The target is a Bacteroidota protein containing a dinitrogenase iron-molybdenum cofactor biosynthesis domain. The site considered here spans strands, helices and loops, and mixes hydrophobic side chains with polar and charged ones.

Target sequence: MKIAIAATDNHIDAFVDRHFGRCEWYCIFDTQTNNYEFIPNTAFNLTKGAGYKAIDLLFGKSINVVIAGRFGSRAIEMLRAKDIQMIIPENQITINEILKNCKQNSN

The binder is a 117-residue nanobody, starting from this sequence: EVQLVESGGGLVQPGRSLTLSCAASGSISDLNPLGWYRQAPGKQRELVAAILLIFKQYADSVKGRFTISRDNAKNSIYLQMNSLRPEDTALYYCARGRYLDGPYDYWGQGTQVTVSS

Predicted complex (target, then binder):
Amino acid sequence: MKIAIAATDNHIDAFVDRHFGRCEWYCIFDTQTNNYEFIPNTAFNLTKGAGYKAIDLLFGKSINVVIAGRFGSRAIEMLRAKDIQMIIPENQITINEILKNCKQNSN
Amino acid sequence: EVQLVESGGGLVQPGRSLTLSCAASGSISDLNPLGWYRQAPGKQRELVAAILLIFKQYADSVKGRFTISRDNAKNSIYLQMNSLRPEDTALYYCARGRYLDGPYDYWGQGTQVTVSS
């Protein structure tokens, strides 16, 4: 499966960002290959439609799960309509912690 | 079709521990959250714990005492219940949902946990 993680920076020691549509980076992690890449969020600076453009970007990457600190109500509706799982971590967590733990659980 | 079978309930004294198990079969994938709900007599069913991938969610009343875990190879989840209290007495249900925060649409028959002196 493919997981998109809202990231505060473009490295694995970054934290999960508080905002789904306004983070600067997404980490795209493939649990089948254990590969990851960081992509810039081209919607980062939009004053309008940032959530929609972010979803459009992620949909082109065949994402199954999105992880962020918060989702707006419109983003929730759009992500559910595309059958994308949304996860809000209970505690602050790094990208690296997610990558390490998803590798172990995908055994 | 989804089947959920709970086990591990029983009668225990306050302060003791139990482990509940749930075996899931049928139309279930790694993208389906699994969880434990409980219902005490005269009360509404409430979330105890849910798990999707490595992500876990707990009711405030059980945080620090209960731990949910998942074995995807066995399609099973577990609930380790430590420091049990009389108010944990309930029928515990295994459930499968579509989203981690709900709704949950498939339910087991439940396993009884009774915490009493």
């Amino acid at each position: 499966m493919k997981i998109a993680i809202a990231a505060t920076d473009n490295h694995i020691d970054a934290f999960v960002d508080r905002h789904f549509g306004r983070c600067e980076w997404y980490c795209i992690f493939d649990t089948q290959t254990n590969n990851y890449e960081f992509i810039p969020n081209t919607a980062f600076n939009l004053t309008k439609g940032a959530g929609y453009k972010a979803i459009d970007l992620l949909f082109g990457k065949s994402i199954n799960v999105v992880i962020a600190g918060r989702f707006g109500s419109r983003a929730i509706e759009m992500l559910r309509a595309k059958d994308i799982q949304m996860i809000i971590p209970e505690n602050q967590i790094t990208i690296n912690e997610i990558l390490k733990n998803c590798k172990q659980n995908s055994n | 079709e989804v089947q959920l079978v709970e086990s591990g309930g029983g009668l225990v004294q306050p302060g003791r521990s139990l482990t509940l198990s749930c075996a899931a079969s049928g139309s279930i994938s790694d993208l389906n959250p699994l969880g434990w709900y409980r219902q005490a007599p005269g009360k509404q069913r409430e979330l105890v714990a849910a798990i999707l991938l490595i992500f876990k969610q707990y009711a405030d009343s059980v945080k620090g005492r209960f731990t949910i875990s998942r074995d995807n190879a066995k399609n099973s989840i577990y609930l380790q219940m430590n420091s049990l209290r009389p108010e944990d007495t309930a029928l515990y249900y295994c459930a499968r949902g579509r989203y981690l925060d709900g709704p949950y649409d498939y339910w087991g028959q439940g396993t009884q946990v009774t915490v009493s002196s």

All structures and binding outcomes here are computed from models of the complex, and none is measured. Each variant is compared with the parent, the best design so far. Numbering runs sequentially along each chain and follows no antibody scheme.

## Variant 1: Leu53Gln

What does Leu53Gln, which puts a polar amide in the binder's CDR2 loop, do to binding?

Prediction: It is expected to hurt. Neither this variant nor the starting design is placed reliably on the target, so a preference for hydrophobic side chains here is only an inference.

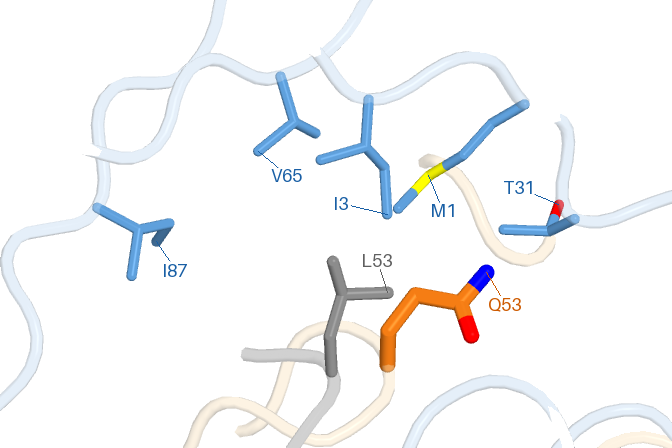
Leu53Gln, with the old side chain in gray, the new one in orange, and target residues including Met1, Val65 and Ile87 in blue. Only one of the repeated predictions is pictured each time, with dashes for its possible hydrogen bonds; only those that persist from model to model count as bonds in the text.

## Variant 2: Leu53Ile

How does Leu53Ile fare, moving the branch of the same side chain toward the backbone?

Prediction: Binding is expected to stay about the same, and the parent is kept. Ile53 rests against target Met1, but exchanging one hydrophobic isomer for another brings no clear advantage.

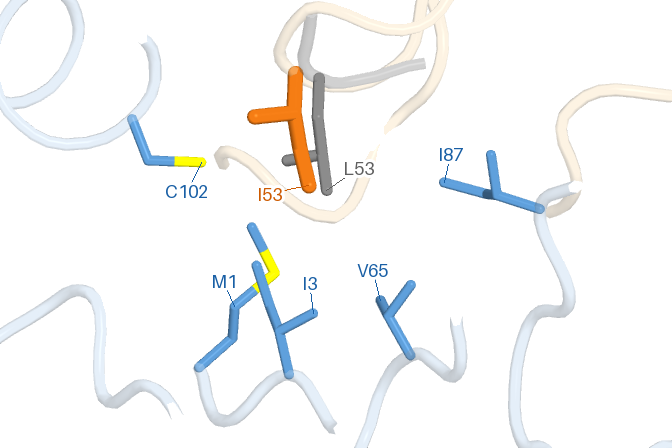
Leu53Ile with target Met1, Val65 and Ile87.

## Variant 3: Asp30Trp

What happens when Asp30Trp replaces a small acid in CDR1 with a large aromatic group?

Prediction: Little change is expected, so Asp30 stays. The tryptophan lies against target Thr31, Cys102, Asn105 and Ser106, a reminder that contacts in a model need not improve predicted binding.

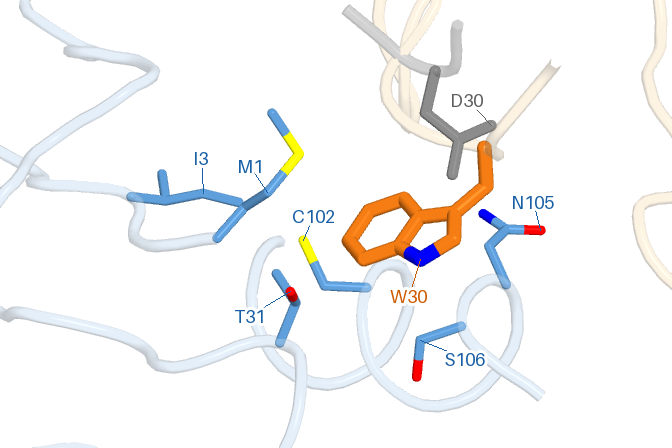
Asp30Trp with target Thr31, Cys102, Asn105 and Ser106.

## Variant 4: Leu52Ala

What follows when Leu52Ala trims a CDR2 side chain to a methyl group?

Prediction: The variant is predicted to bind more weakly. Lost hydrophobic bulk is a plausible cause, though the model is too uncertain to show contacts.

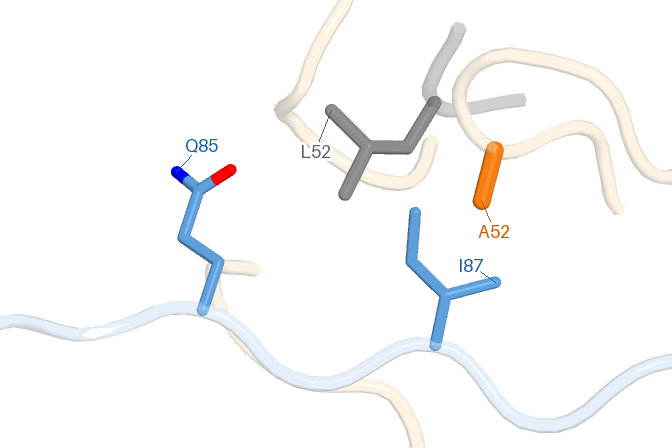
Leu52Ala with target Gln85 and Ile87.

## Variant 5: Leu52Pro

Does Leu52Pro, which constrains the backbone, help or hurt?

Prediction: It is expected to hurt. Proline removes a backbone hydrogen-bond donor and may distort CDR2, but there is no dependable structure to confirm this.

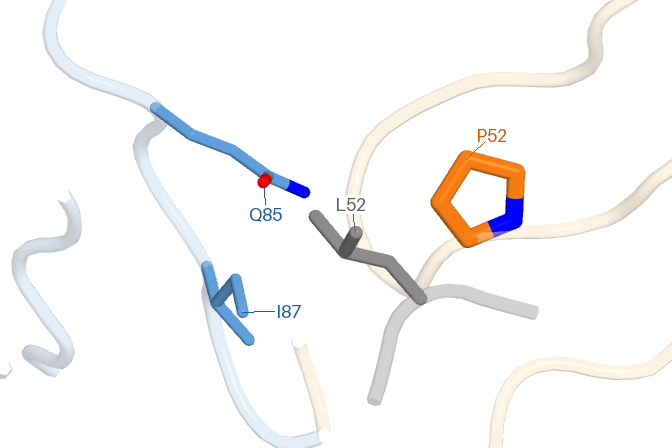
Leu52Pro beside target Gln85 and Ile87.

## Variant 6: Leu52Thr

How does the small, branched, polar side chain of Leu52Thr compare?

Prediction: Weaker binding is predicted, again without a settled placement. Alanine, proline and threonine all reduce hydrophobic bulk, which suggests that binder position 52 needs it.

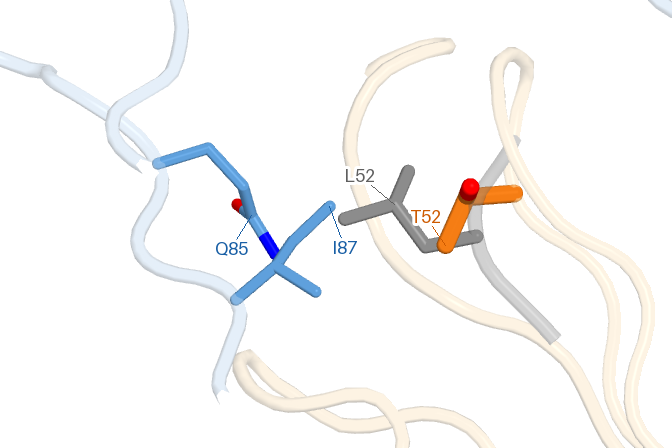
Leu52Thr near target Gln85 and Ile87.

## Variant 7: Tyr99Asp

In CDR3, what comes of Tyr99Asp, which trades an aromatic ring for a short acid?

Prediction: The trade is expected to hurt. Either the missing ring or the new charge could be responsible, and the uncertain model cannot distinguish them.

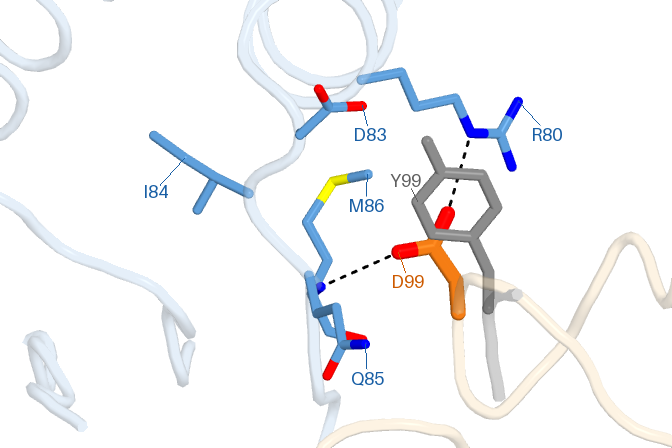
Tyr99Asp with target Arg80, Asp83 and Gln85.

## Variant 8: Phe55Tyr

What does the single hydroxyl added by Phe55Tyr do in CDR2?

Prediction: This variant is predicted to bind more weakly. No reliable contacts explain why, although burying a hydroxyl without a hydrogen-bond partner is generally costly.

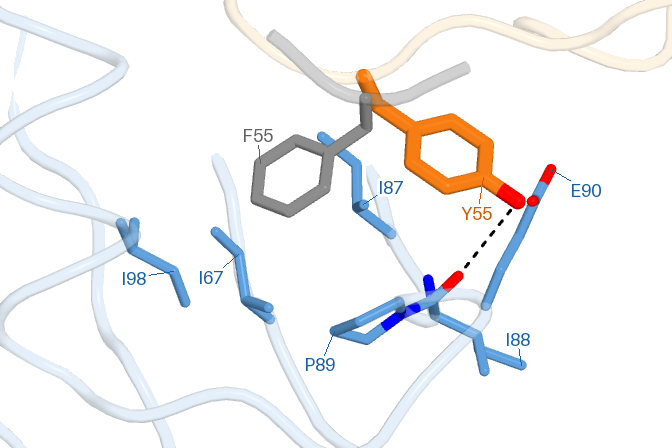
Phe55Tyr with target Ile67, Ile87, Pro89 and Ile98.

## Variant 9: Leu52Ile + Phe55Tyr

What if that hydroxyl comes with a change of branching, as Leu52Ile + Phe55Tyr?

Prediction: The pair is expected to hurt, leaving the starting design as the parent. The binder's placement remains uncertain. Phe55Tyr is unfavorable alone, so this result says little about Leu52Ile.

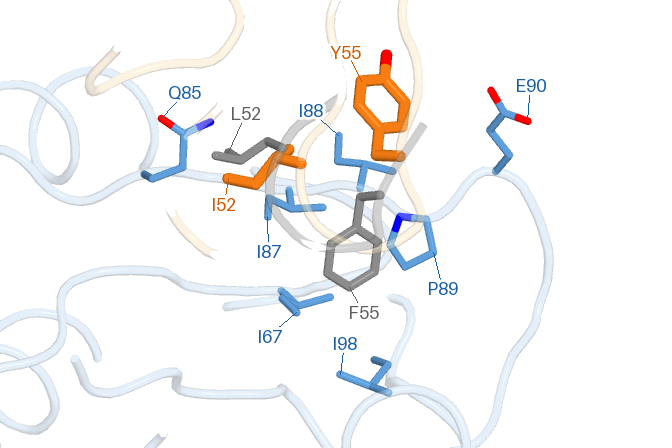
Leu52Ile + Phe55Tyr with target Ile67, Gln85, Ile87 and Pro89.

## Variant 10: Ile54Phe

How does CDR2 take to the aromatic ring of Ile54Phe?

Prediction: The variant is predicted to bind more tightly and becomes the parent. Where the starting design has no dependable placement, Phe54 now nestles against target Ile93 and the helix residues Ile98, Asn101 and Cys102. A broad ring probably covers this largely hydrophobic patch better than isoleucine does.

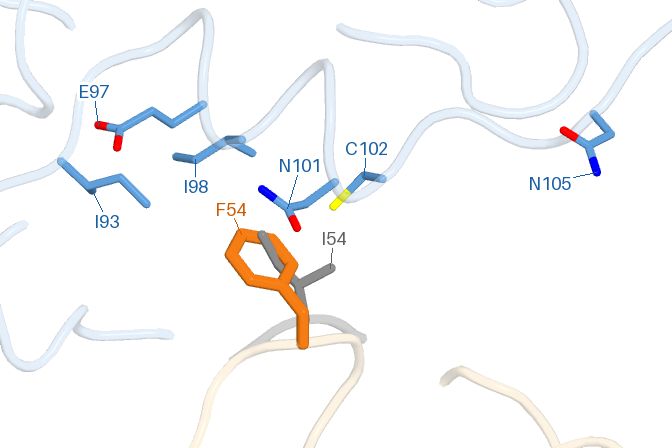
Ile54Phe with target Ile93, Ile98, Asn101 and Cys102.

## Variant 11: Tyr99Gly + Leu100Glu

What results from Tyr99Gly + Leu100Glu, which makes CDR3 more flexible and more acidic?

Prediction: Much weaker binding is predicted. In the parent, Tyr99 lies against target Arg80 and Gln85 and hydrogen-bonds to the Arg80 backbone, while binder Leu100 only grazes Gln85. The variant can no longer be placed reliably. Losing the ring is a plausible cause, but the two substitutions are not separated.

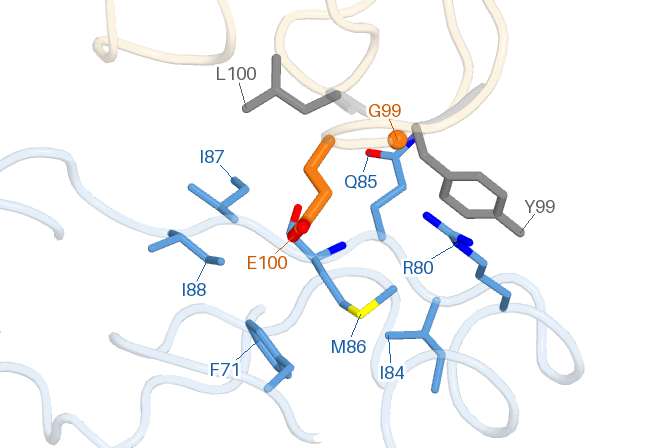
Tyr99Gly + Leu100Glu with target Arg80, Gln85 and Met86.

## Variant 12: Gln57Tyr

Does Gln57Tyr, exchanging a flexible CDR2 amide for a phenol, help or hurt?

Prediction: It is expected to help and is carried forward. Gln57 merely brushes target Glu90, whereas Tyr57 leans on it and hydrogen-bonds to the backbone of target Ile88. Binder Leu31 and Leu53 also gain contact with target Val65 and Ile87, respectively. These gains apparently outweigh a lost backbone hydrogen bond from binder Tyr58 to Glu90.

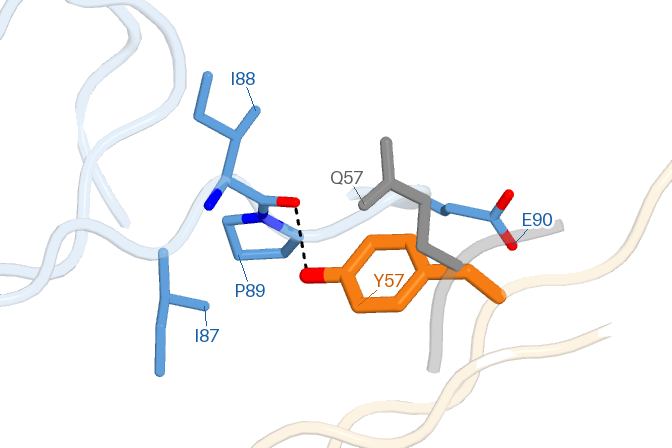
Gln57Tyr with target Ile88, Pro89 and Glu90.

## Variant 13: Leu52Ile + Tyr99Trp

What does Leu52Ile + Tyr99Trp do, pairing a CDR2 isomer swap with a larger CDR3 ring?

Prediction: The variant is predicted to bind much more tightly, and both substitutions pass into the parent. Ile52 meets target Gln85 and Ile87, just as leucine does. Tyr99 in the outgoing parent contacts only target Arg80, while Trp99 extends over Arg80, Asp83, Ile84, Gln85 and Met86. Binder Leu31 also reaches target Asn64. The wider coverage may contribute, though this comparison alone cannot divide the credit.

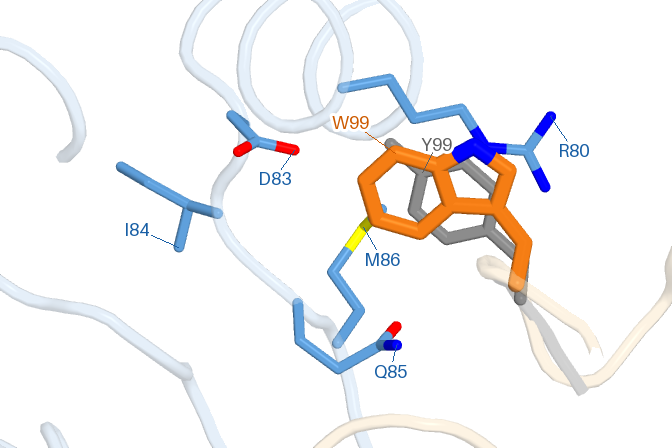
Tyr99Trp with target Arg80, Asp83, Ile84, Gln85 and Met86.

## Variant 14: Tyr57Arg

How does Tyr57Arg fare, bringing a positive charge to CDR2?

Prediction: It is expected to hurt. Arginine only skims target Glu90 and forms no salt bridge with it. The hydrogen bond to target Ile88 disappears, as does the contact between binder Leu53 and target Ile87. A nearby opposite charge seems a poor replacement for the tyrosine's fit.

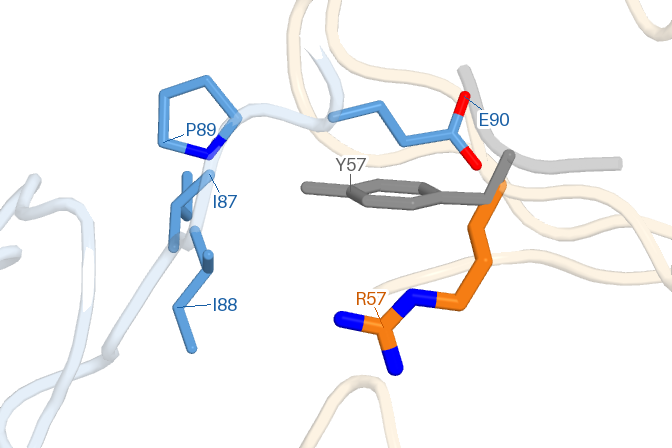
Tyr57Arg with target Ile87, Ile88 and Glu90.

## Variant 15: Arg98Asp

What is the effect of reversing a CDR3 charge with Arg98Asp?

Prediction: The variant is predicted to bind more weakly. Arg98 forms a salt bridge with target Asp83 and a hydrogen bond to its backbone. Aspartate loses both and may repel that acid, although the binder's backbone hydrogen bond to target Gln85 survives.

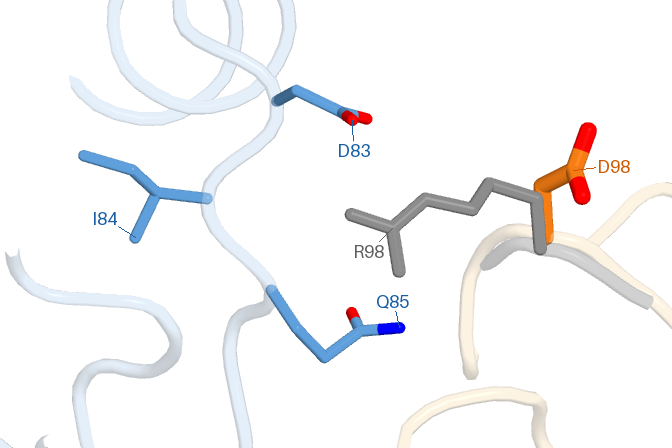
Arg98Asp with target Asp83, Ile84 and Gln85.

## Variant 16: Leu53Phe

What happens when Leu53Phe adds another aromatic ring to CDR2?

Prediction: Weaker binding is expected. Phe53 keeps leucine's contacts with target Met1 and Ile87 and adds Ile3. However, binder Leu31 loses target Asn64, and binder Phe54 loses target Ile93. The larger ring may make room for itself at its neighbors' expense.

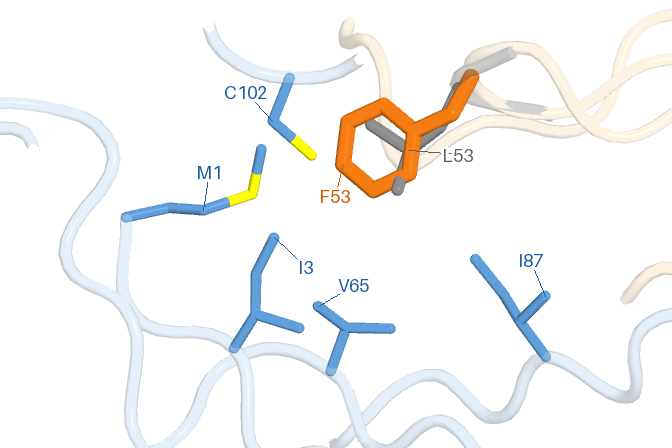
Leu53Phe with target Met1, Ile3 and Ile87.

## Variant 17: Trp99Tyr

What does Trp99Tyr do, restoring tyrosine while binder Ile52 stays?

Prediction: The reversal is expected to hurt. Tyrosine retains target Arg80 and Gln85 but gives up Asp83, Ile84 and Met86. This isolates a contribution from tryptophan, probably through its larger surface.

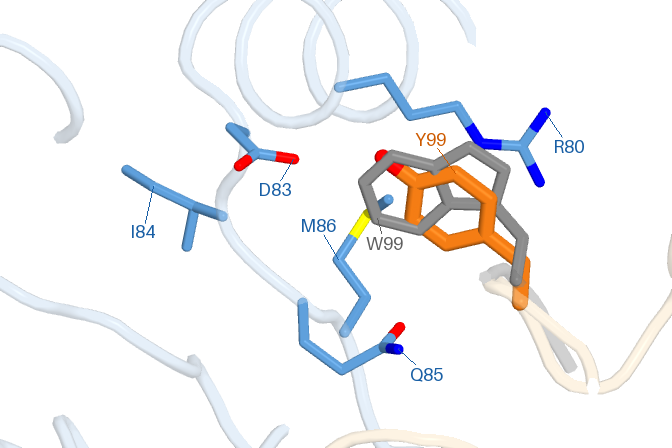
Trp99Tyr with target Arg80, Ile84, Gln85 and Met86.

## Variant 18: Trp99Glu

How does a flexible acid serve at the same position, in Trp99Glu?

Prediction: The variant is predicted to bind far more weakly. Glu99 stays against target Arg80 and forms a salt bridge with it, but binder Asp101 loses its own bridge to that residue. Packing along target Asp83 through Met86 also vanishes. The design appears to swap one ion pair for another while sacrificing the ring's coverage.

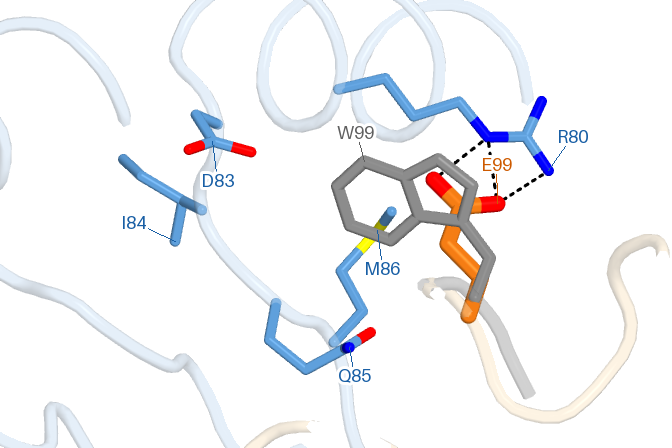
Trp99Glu with target Arg80, Asp83 and Met86.

## Variant 19: Tyr57Val

What follows from Tyr57Val, which places a compact hydrophobic side chain in CDR2?

Prediction: It is expected to hurt greatly. Valine cannot supply tyrosine's hydrogen bond to target Ile88 and scarcely reaches Glu90, while binder Leu53 loses target Ile87. Together with the arginine result, this suggests that the position needs both a ring and a well-placed hydrogen-bond donor.

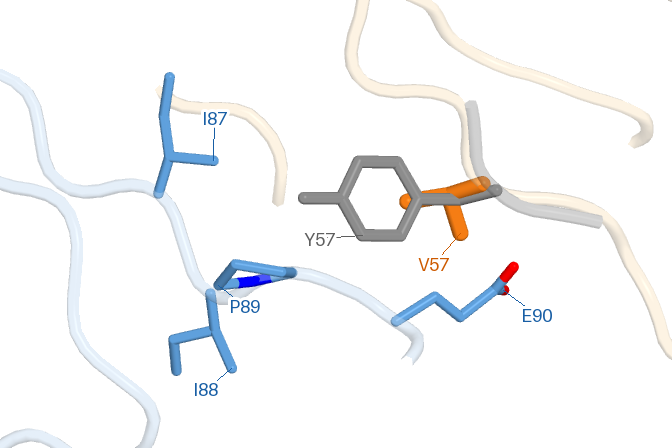
Tyr57Val with target Ile87, Ile88 and Glu90.

## What the predictions favor

The best design in the series is variant 13, which carries Leu52Ile + Ile54Phe + Gln57Tyr + Tyr99Trp. It is predicted to bind much more tightly than the start, and its interface is modeled with confidence.

Its sequence is: EVQLVESGGGLVQPGRSLTLSCAASGSISDLNPLGWYRQAPGKQRELVAAIILFFKYYADSVKGRFTISRDNAKNSIYLQMNSLRPEDTALYYCARGRWLDGPYDYWGQGTQVTVSS

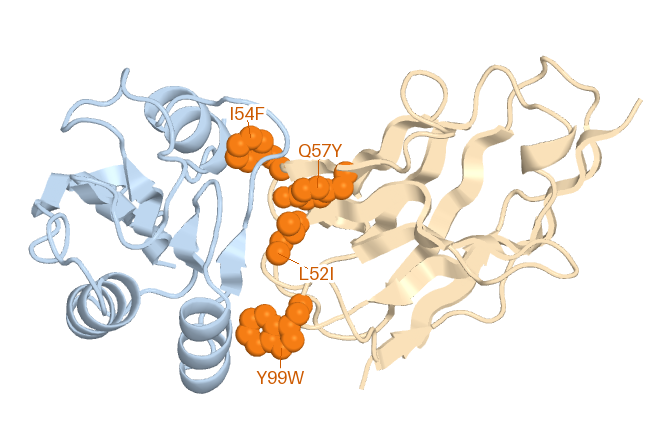
The whole final complex, with the target in pale blue, the binder in pale orange and the side chains that differ from the start as orange spheres.

The predictions favor a hydrophobic CDR2 whose side chains are sized to their surroundings. Phe54 covers target Ile93, Ile98, Asn101 and Cys102, and Phe55 meets target Ile67, Ile87, Pro89 and Ile98. Leucine-sized aliphatic residues suit binder positions 52 and 53, around target Ile87. In CDR1, Leu31 adds contacts with target Met1, Asn64 and Val65, plus a backbone hydrogen bond to Gln85.

Beside this hydrophobic center, the models prefer tyrosine at binder position 57, bonded to the backbone of target Ile88, and tryptophan at 99, spread across target Arg80 and Asp83 through Met86. Complementary charges complete the interface, with binder Arg98 paired to target Asp83 and binder Asp101 to target Arg80.

The predictions argue against shrinking binder position 52, making 53 polar or aromatic, adding a hydroxyl at 55, or reversing the charge at 98. Above all, they favor keeping the rings at 57 and 99, even where a charged replacement seems to match a nearby charge on the target.